Side-chain changes in a minibinder for a DNA methyltransferase

The target is a site-specific DNA-methyltransferase (adenine-specific) from Pseudomonadota.

Target sequence: MSNQLNAQQLKEALWDSLKAVQTGQMQPAQADSVAGLGREILRTVKVQLQVANQSKRSVPLEVLDFAENSNK

Starting binder sequence: SSKKAIKRIQIKMIDDYKDLLPPLRKARKNGDKTARKLLKNIRDTARNIRRYADEYLDRDDARDIHRRSRDFDDDDDDDRRRRRRRD

Structure prediction before any mutation:
Amino acid sequence: MSNQLNAQQLKEALWDSLKAVQTGQMQPAQADSVAGLGREILRTVKVQLQVANQSKRSVPLEVLDFAENSNK
Amino acid sequence: SSKKAIKRIQIKMIDDYKDLLPPLRKARKNGDKTARKLLKNIRDTARNIRRYADEYLDRDDARDIHRRSRDFDDDDDDDRRRRRRRD
Repeated sequence: MSNQLNAQQLKEALWDSLKAVQTGQMQPAQADSVAGLGREILRTVKVQLQVANQSKRSVPLEVLDFAENSNK
Repeated sequence: SSKKAIKRIQIKMIDDYKDLLPPLRKARKNGDKTARKLLKNIRDTARNIRRYADEYLDRDDARDIHRRSRDFDDDDDDDRRRRRRRD
């Protein structure tokens, strides 16, 4: 079962990866992979926002879940 | 080196978050509270990126990160960047 990162979790994962590269605990290529996953998550959020804006609807629940850290 | 990799990753973060700004600002203009919360999260992230760059990267690279992340703050709120004090 895949876990969806919310905005706070993505921020923390990216930040932890930067610190790990700084201390030598993580190779730069591994941190690049984390950043790539973050990019795909953010691209999905962008598309959902664009569709909502074009349809003149409120921001969808998937974006709300991303923003609110409300997954349980 | 680790400094170059860190700058590259910060630039990726900046570019990816920048792509969210136009649709988020549009939704915020329409009163969407989720969009406002995400915009705040992104501004906080940009501050952390700049703080880390100031602390860890070389001066020229940190200045580049500041320039690249300026768009996150709708206003020029960097009065400290206008300081003439040096040492």

Every structure and outcome here is a computed prediction, with no experiment to confirm it.

Does the Y17Q mutant bind more tightly than the starting design, in which Y17, on the binder's first helix, rests against target L42? No; predicted binding is weaker, and the starting sequence remains the working design. Glutamine only grazes L42, which suggests that a slimmer, polar side chain cannot cover this nonpolar spot as the ring does.

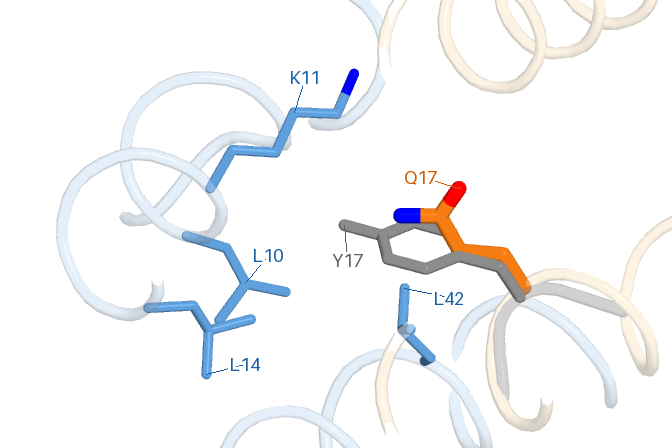
Binder change Y17Q, with the old side chain in gray, the new one in orange, and target L10, K11, L14 and L42 in blue. These views use one predicted model apiece and draw its polar contacts as dashes; only those that persist from model to model count as bonds in the text.

What is the verdict on D16S, which replaces a first-helix aspartate that lies against target R39 and forms a salt bridge with it? Neutral in the prediction, so it is not kept. Serine still meets R39, without the charge pairing. Binder S2 loses target V21, but binder I9 gains target D32, and binder K12 and M13 reach target A35, gains that may offset the losses.

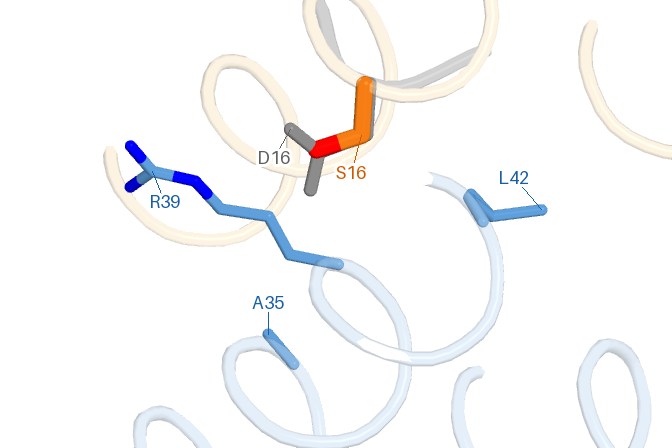
Binder change D16S beside target A35, R39 and L42.

Could Y17L, putting leucine where the binder's tyrosine meets target L42, boost binding? No, it is predicted to reduce binding. Leucine, like glutamine, hardly reaches L42. Since a polar and a nonpolar replacement both fall short, the size or shape of the aromatic ring probably matters.

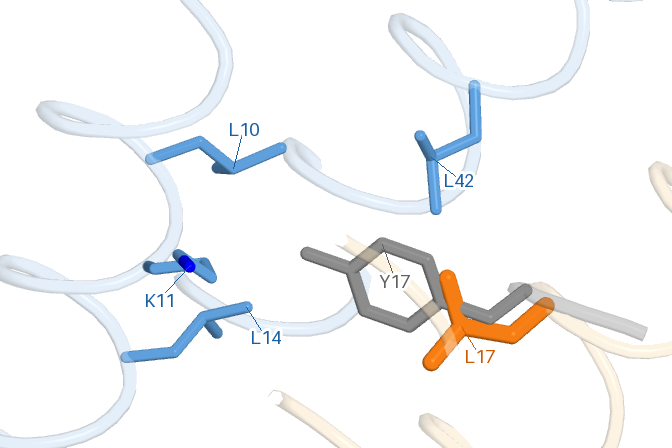
Binder change Y17L with target L10, K11, L14 and L42.

Does the A5L mutant, which enlarges a first-helix alanine sitting against target P28, bind less or more tightly than the working design? Far less tightly, by prediction. The binder can no longer be placed on the target with confidence, so its new contacts are unknown. A plausible reading is that the helix passes too close to P28 to leave room for leucine.

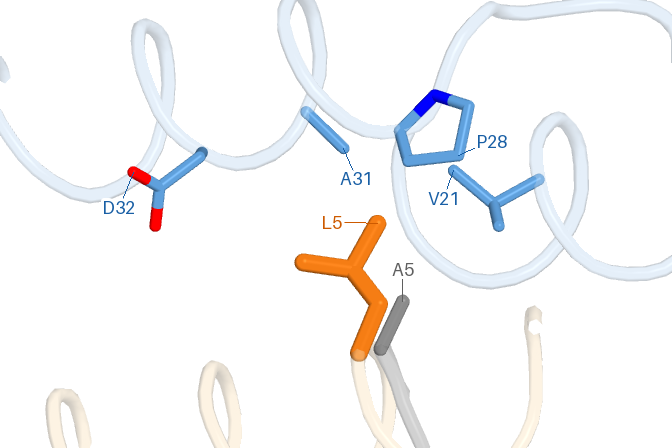
Binder change A5L near target V21, P28, A31 and D32.

The binder's D32, in the loop between the first two helices, touches target V59 and hydrogen bonds to its backbone. Does the D32L mutant bind more tightly? No, predicted binding is essentially unchanged, and aspartate stays. Leucine only brushes target R57, S58 and V59, and binder P23 loses contact with target L49. The loop's hydrogen bond therefore seems to contribute little.

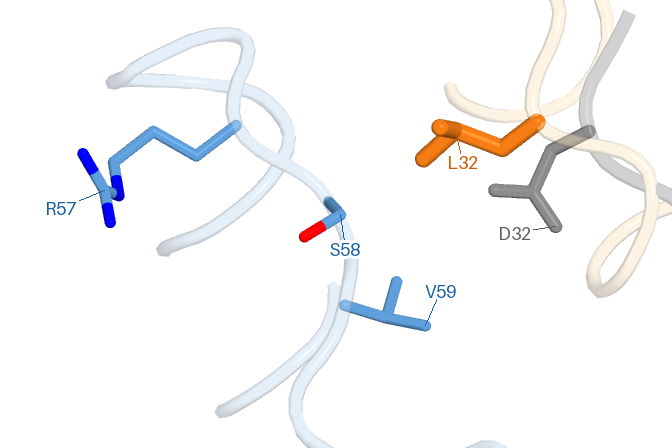
Binder change D32L alongside target R57, S58 and V59.

What is the verdict on L20Y, at a first-helix leucine nestled among target L42, V45 and K46? Strongly detrimental to predicted binding. No reliable arrangement of the complex emerges. Tyrosine is longer and flatter than leucine and ends in a hydroxyl, so it may not fit the largely nonpolar space that leucine fills.

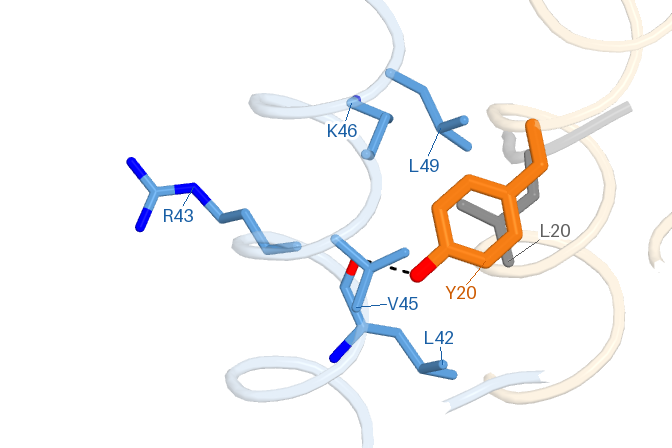
Binder change L20Y with target L42, R43, V45, K46 and L49.

Could L20D boost binding, with an acid replacing that same leucine beside target L42, V45 and K46? No, it is expected to reduce binding sharply. Again the binder's placement is uncertain. Aspartate could in principle pair with K46, but burying a charge against leucine and valine is costly. Together, the two mutants suggest that this site needs both the shape and the nonpolar character of leucine.

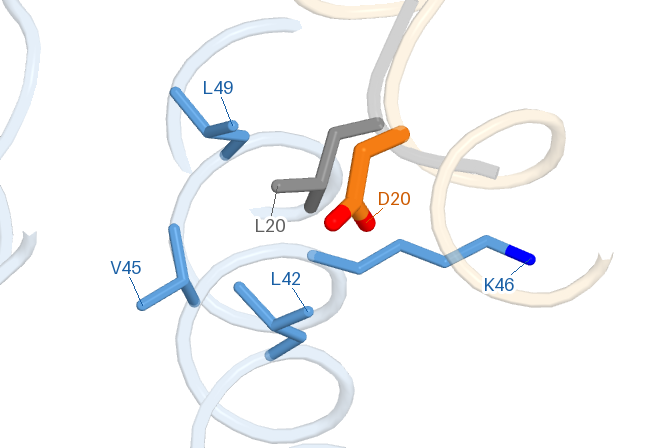
Binder change L20D, laid onto the earlier design's pose, with target L42, V45, K46 and L49.

Does M13G, which removes a first-helix side chain lying against target L14, make the binder hold less or more tightly? Less tightly, in the prediction. Glycine makes no consistent contact, and binder I6 loses target V21, although binder T45 gains a hydrogen bond to target K11. The likely costs are a gap in the nonpolar packing and a helix made more flexible by glycine.

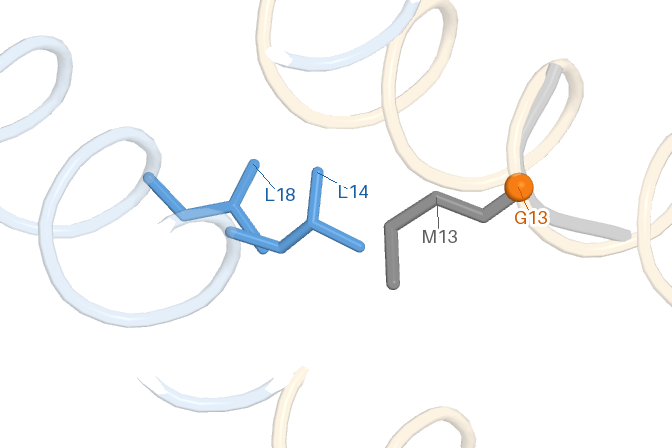
Binder change M13G near target L14 and L18.

On the binder's second helix, T34 sits against target V59, V63 and L64. Does the T34D mutant bind more tightly than the working design? No; computed binding is weaker. Aspartate keeps V59 and L64 but loses V63, and binder I6 parts from target V21. This nonpolar patch probably suits threonine's methyl group better than a carboxylate.

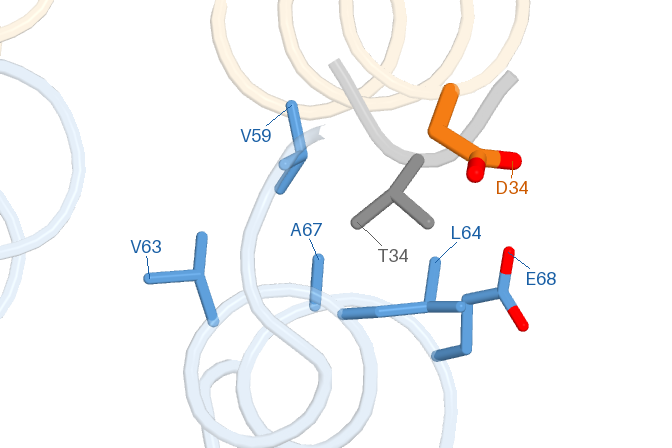
Binder change T34D with target V59, V63, L64, A67 and E68.

What is the verdict on D16E, which lengthens the binder aspartate paired with target R39 while keeping its charge? Predicted to be strongly detrimental. The modelled complex is too uncertain for contacts to explain why. Since serine is tolerated here and glutamate is not, a short side chain may matter more than a negative charge.

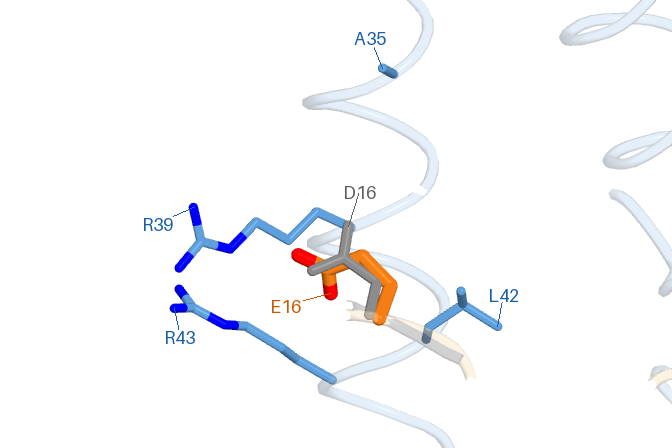
Binder change D16E beside target A35, R39, L42 and R43.

Could A27L boost binding, at an alanine near the end of the binder's first helix that only skims target N53 and V59? Yes, it is predicted to boost binding, and this mutant becomes the working design. Leucine settles against target L49 and N53, while binder D32 gives up its hydrogen bond and close contact with target V59. The larger side chain seems to fill space that alanine leaves open, extending the nonpolar stripe of binder L20 and L24.

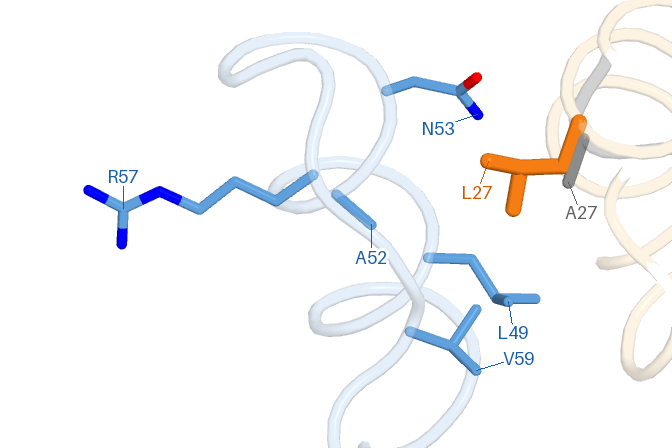
Binder change A27L with target L49, A52, N53, R57 and V59.

In the working design, Y52 on the second helix lies against target W15, L18 and K19 and hydrogen bonds to the backbone of the latter two. Does the Y52F mutant bind less or more tightly? More tightly, by prediction, so the working design now carries A27L/Y52F. Phenylalanine keeps the same neighbours without the hydrogen bonds, and the salt bridge from binder R8 to target D32 is lost. The contacts do not explain the gain, though a ring without a hydroxyl may be easier to bury here.

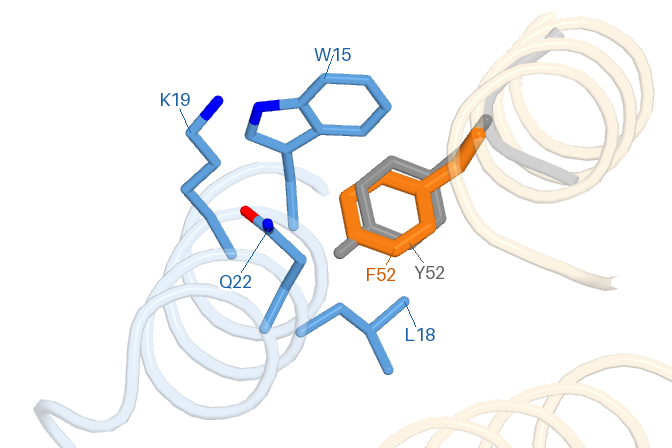
Binder change Y52F among target W15, L18, K19 and Q22.

Does the K26I mutant, which replaces a first-helix lysine resting on target N53, bind more tightly than the working design? No, computed binding is essentially unchanged, and lysine stays. Isoleucine also rests on N53, and binder K12 picks up target R39. The contact with N53 apparently does not depend on a positive charge.

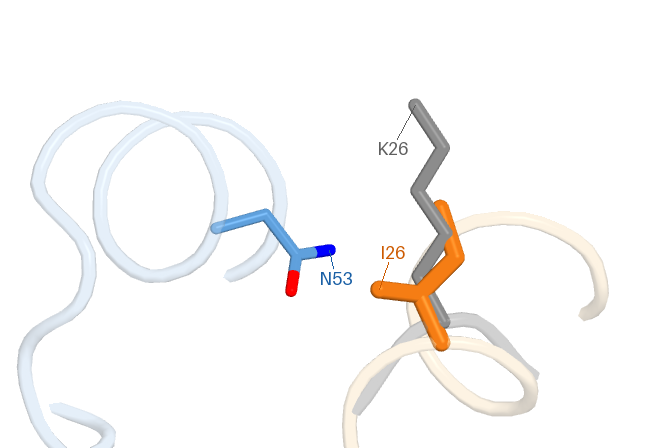
Binder change K26I next to target N53.

What is the verdict on N41Q, at a second-helix asparagine that touches target A7? Detrimental, according to the prediction. Glutamine trades that contact for a hydrogen bond to the backbone of target A67, and binder R8 regains its salt bridge with target D32. The shorter amide's fit against A7 may be worth more than these added polar contacts.

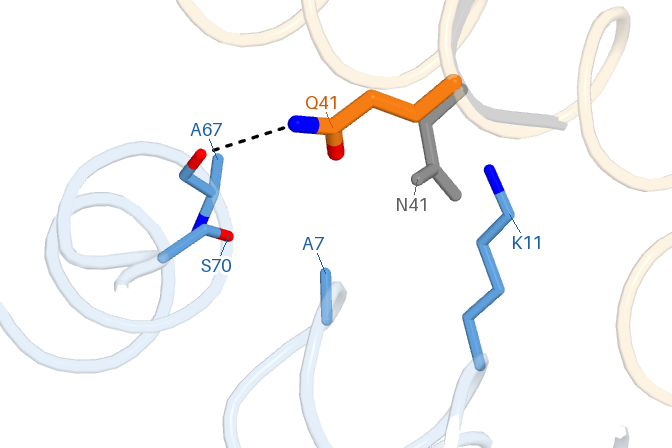
Binder change N41Q with target A7, K11, A67 and S70.

Could T34V boost binding, given that the binder's threonine now contacts target V59 and V63? No, binding is expected to stay level, and the change is not carried forward. Valine holds both contacts and adds target L64, while binder K12 reaches target A35 and R39. Valine has nearly the shape of threonine, with a methyl in place of the hydroxyl, so the hydroxyl appears dispensable.

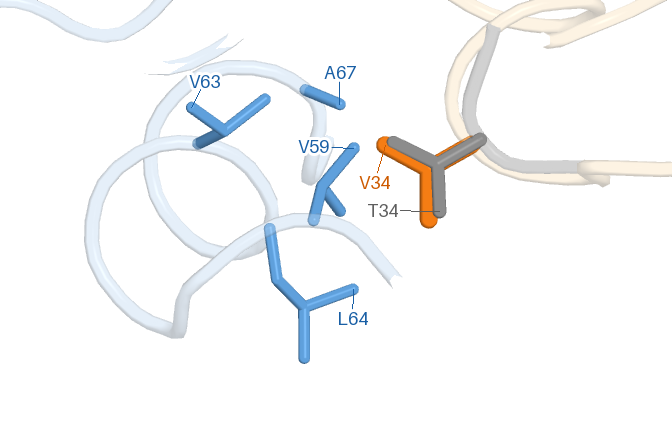
Binder change T34V beside target V59, V63, L64 and A67.

Does D32E, lengthening the binder's loop aspartate that now only grazes target V59, give looser or tighter binding? Looser, in the prediction. Glutamate makes just glancing contact with target R57, S58 and V59. Leucine does much the same in the starting design at no apparent cost, so the contacts leave this loss unexplained.

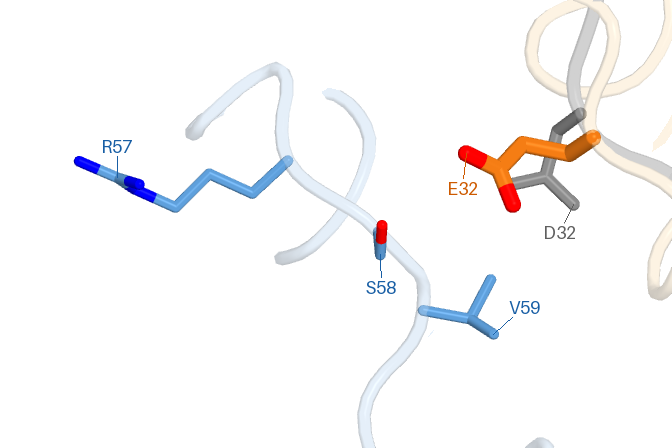
Binder change D32E alongside target R57, S58 and V59.

The binder's L38, on the second helix, presses against target F66 and A67. Does the L38V mutant bind more tightly than the working design? No; modelled binding is weaker. Valine keeps A67 but loses F66, probably because it is too short. New contacts from binder S2, R8 and M13 to target V21, D32 and W15, respectively, do not seem to compensate.

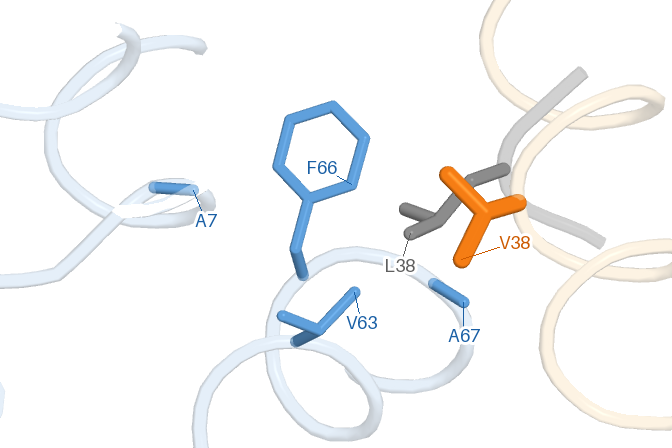
Binder change L38V with target A7, V63, F66 and A67.

What is the verdict on T34L, which puts leucine in place of the binder threonine lying against target V59 and V63? Strongly detrimental to predicted binding. Leucine retains only V59, although binder R8 again pairs with target D32. With valine tolerated and aspartate disfavored, the site seems to prefer a compact, uncharged side chain that branches right next to the backbone.

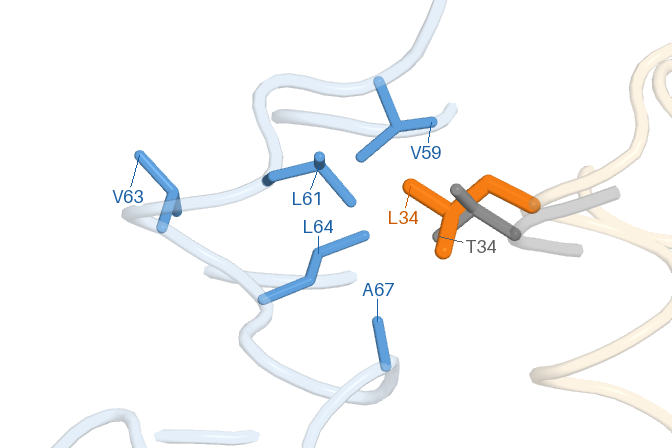
Binder change T34L near target V59, L61, V63, L64 and A67.

The best design overall is A27L/Y52F, which has a confidently modelled interface and is predicted to bind far better than the starting design.

Its sequence: SSKKAIKRIQIKMIDDYKDLLPPLRKLRKNGDKTARKLLKNIRDTARNIRRFADEYLDRDDARDIHRRSRDFDDDDDDDRRRRRRRD

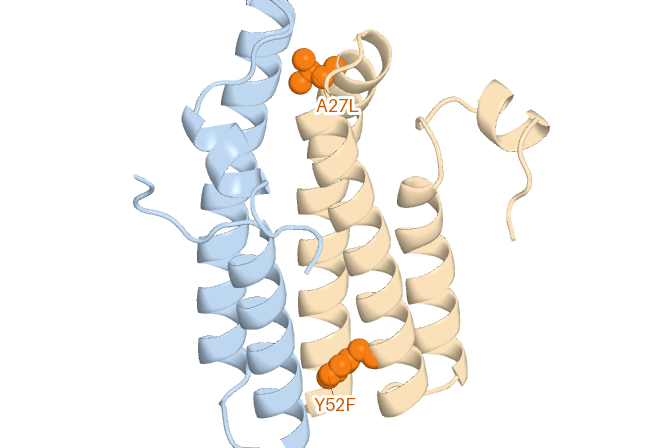
The whole final complex, with the target in pale blue, the binder in pale orange, and the side chains changed by A27L/Y52F as orange spheres.

Against this target, the predictions favor a closely fitted, mostly nonpolar face spread over two binder helices. On the first, they favor methionine at 13 against target L14 and L18, a large ring at 17 against target L42, leucine at 20 among target L42, V45 and K46, and leucine at 27 reaching target L49 and N53. On the second, they favor threonine or valine at 34 against target V59 and V63, leucine at 38 to reach target F66, asparagine over glutamine at 41, and phenylalanine over tyrosine at 52 beside target W15, L18 and K19.

The predictions also favor keeping binder position 5 small beside target P28 and position 16 short beside target R39, while the charges at 16 and 26 appear optional. They argue against extra bulk at binder positions 5, 16, 20 and 34, acids at 20 and 34, smaller side chains at 13, 17 and 38, and glutamate in the loop at 32. Across these mutants, a side chain's fit seems a better guide to predicted binding than the gain or loss of a hydrogen bond or salt bridge.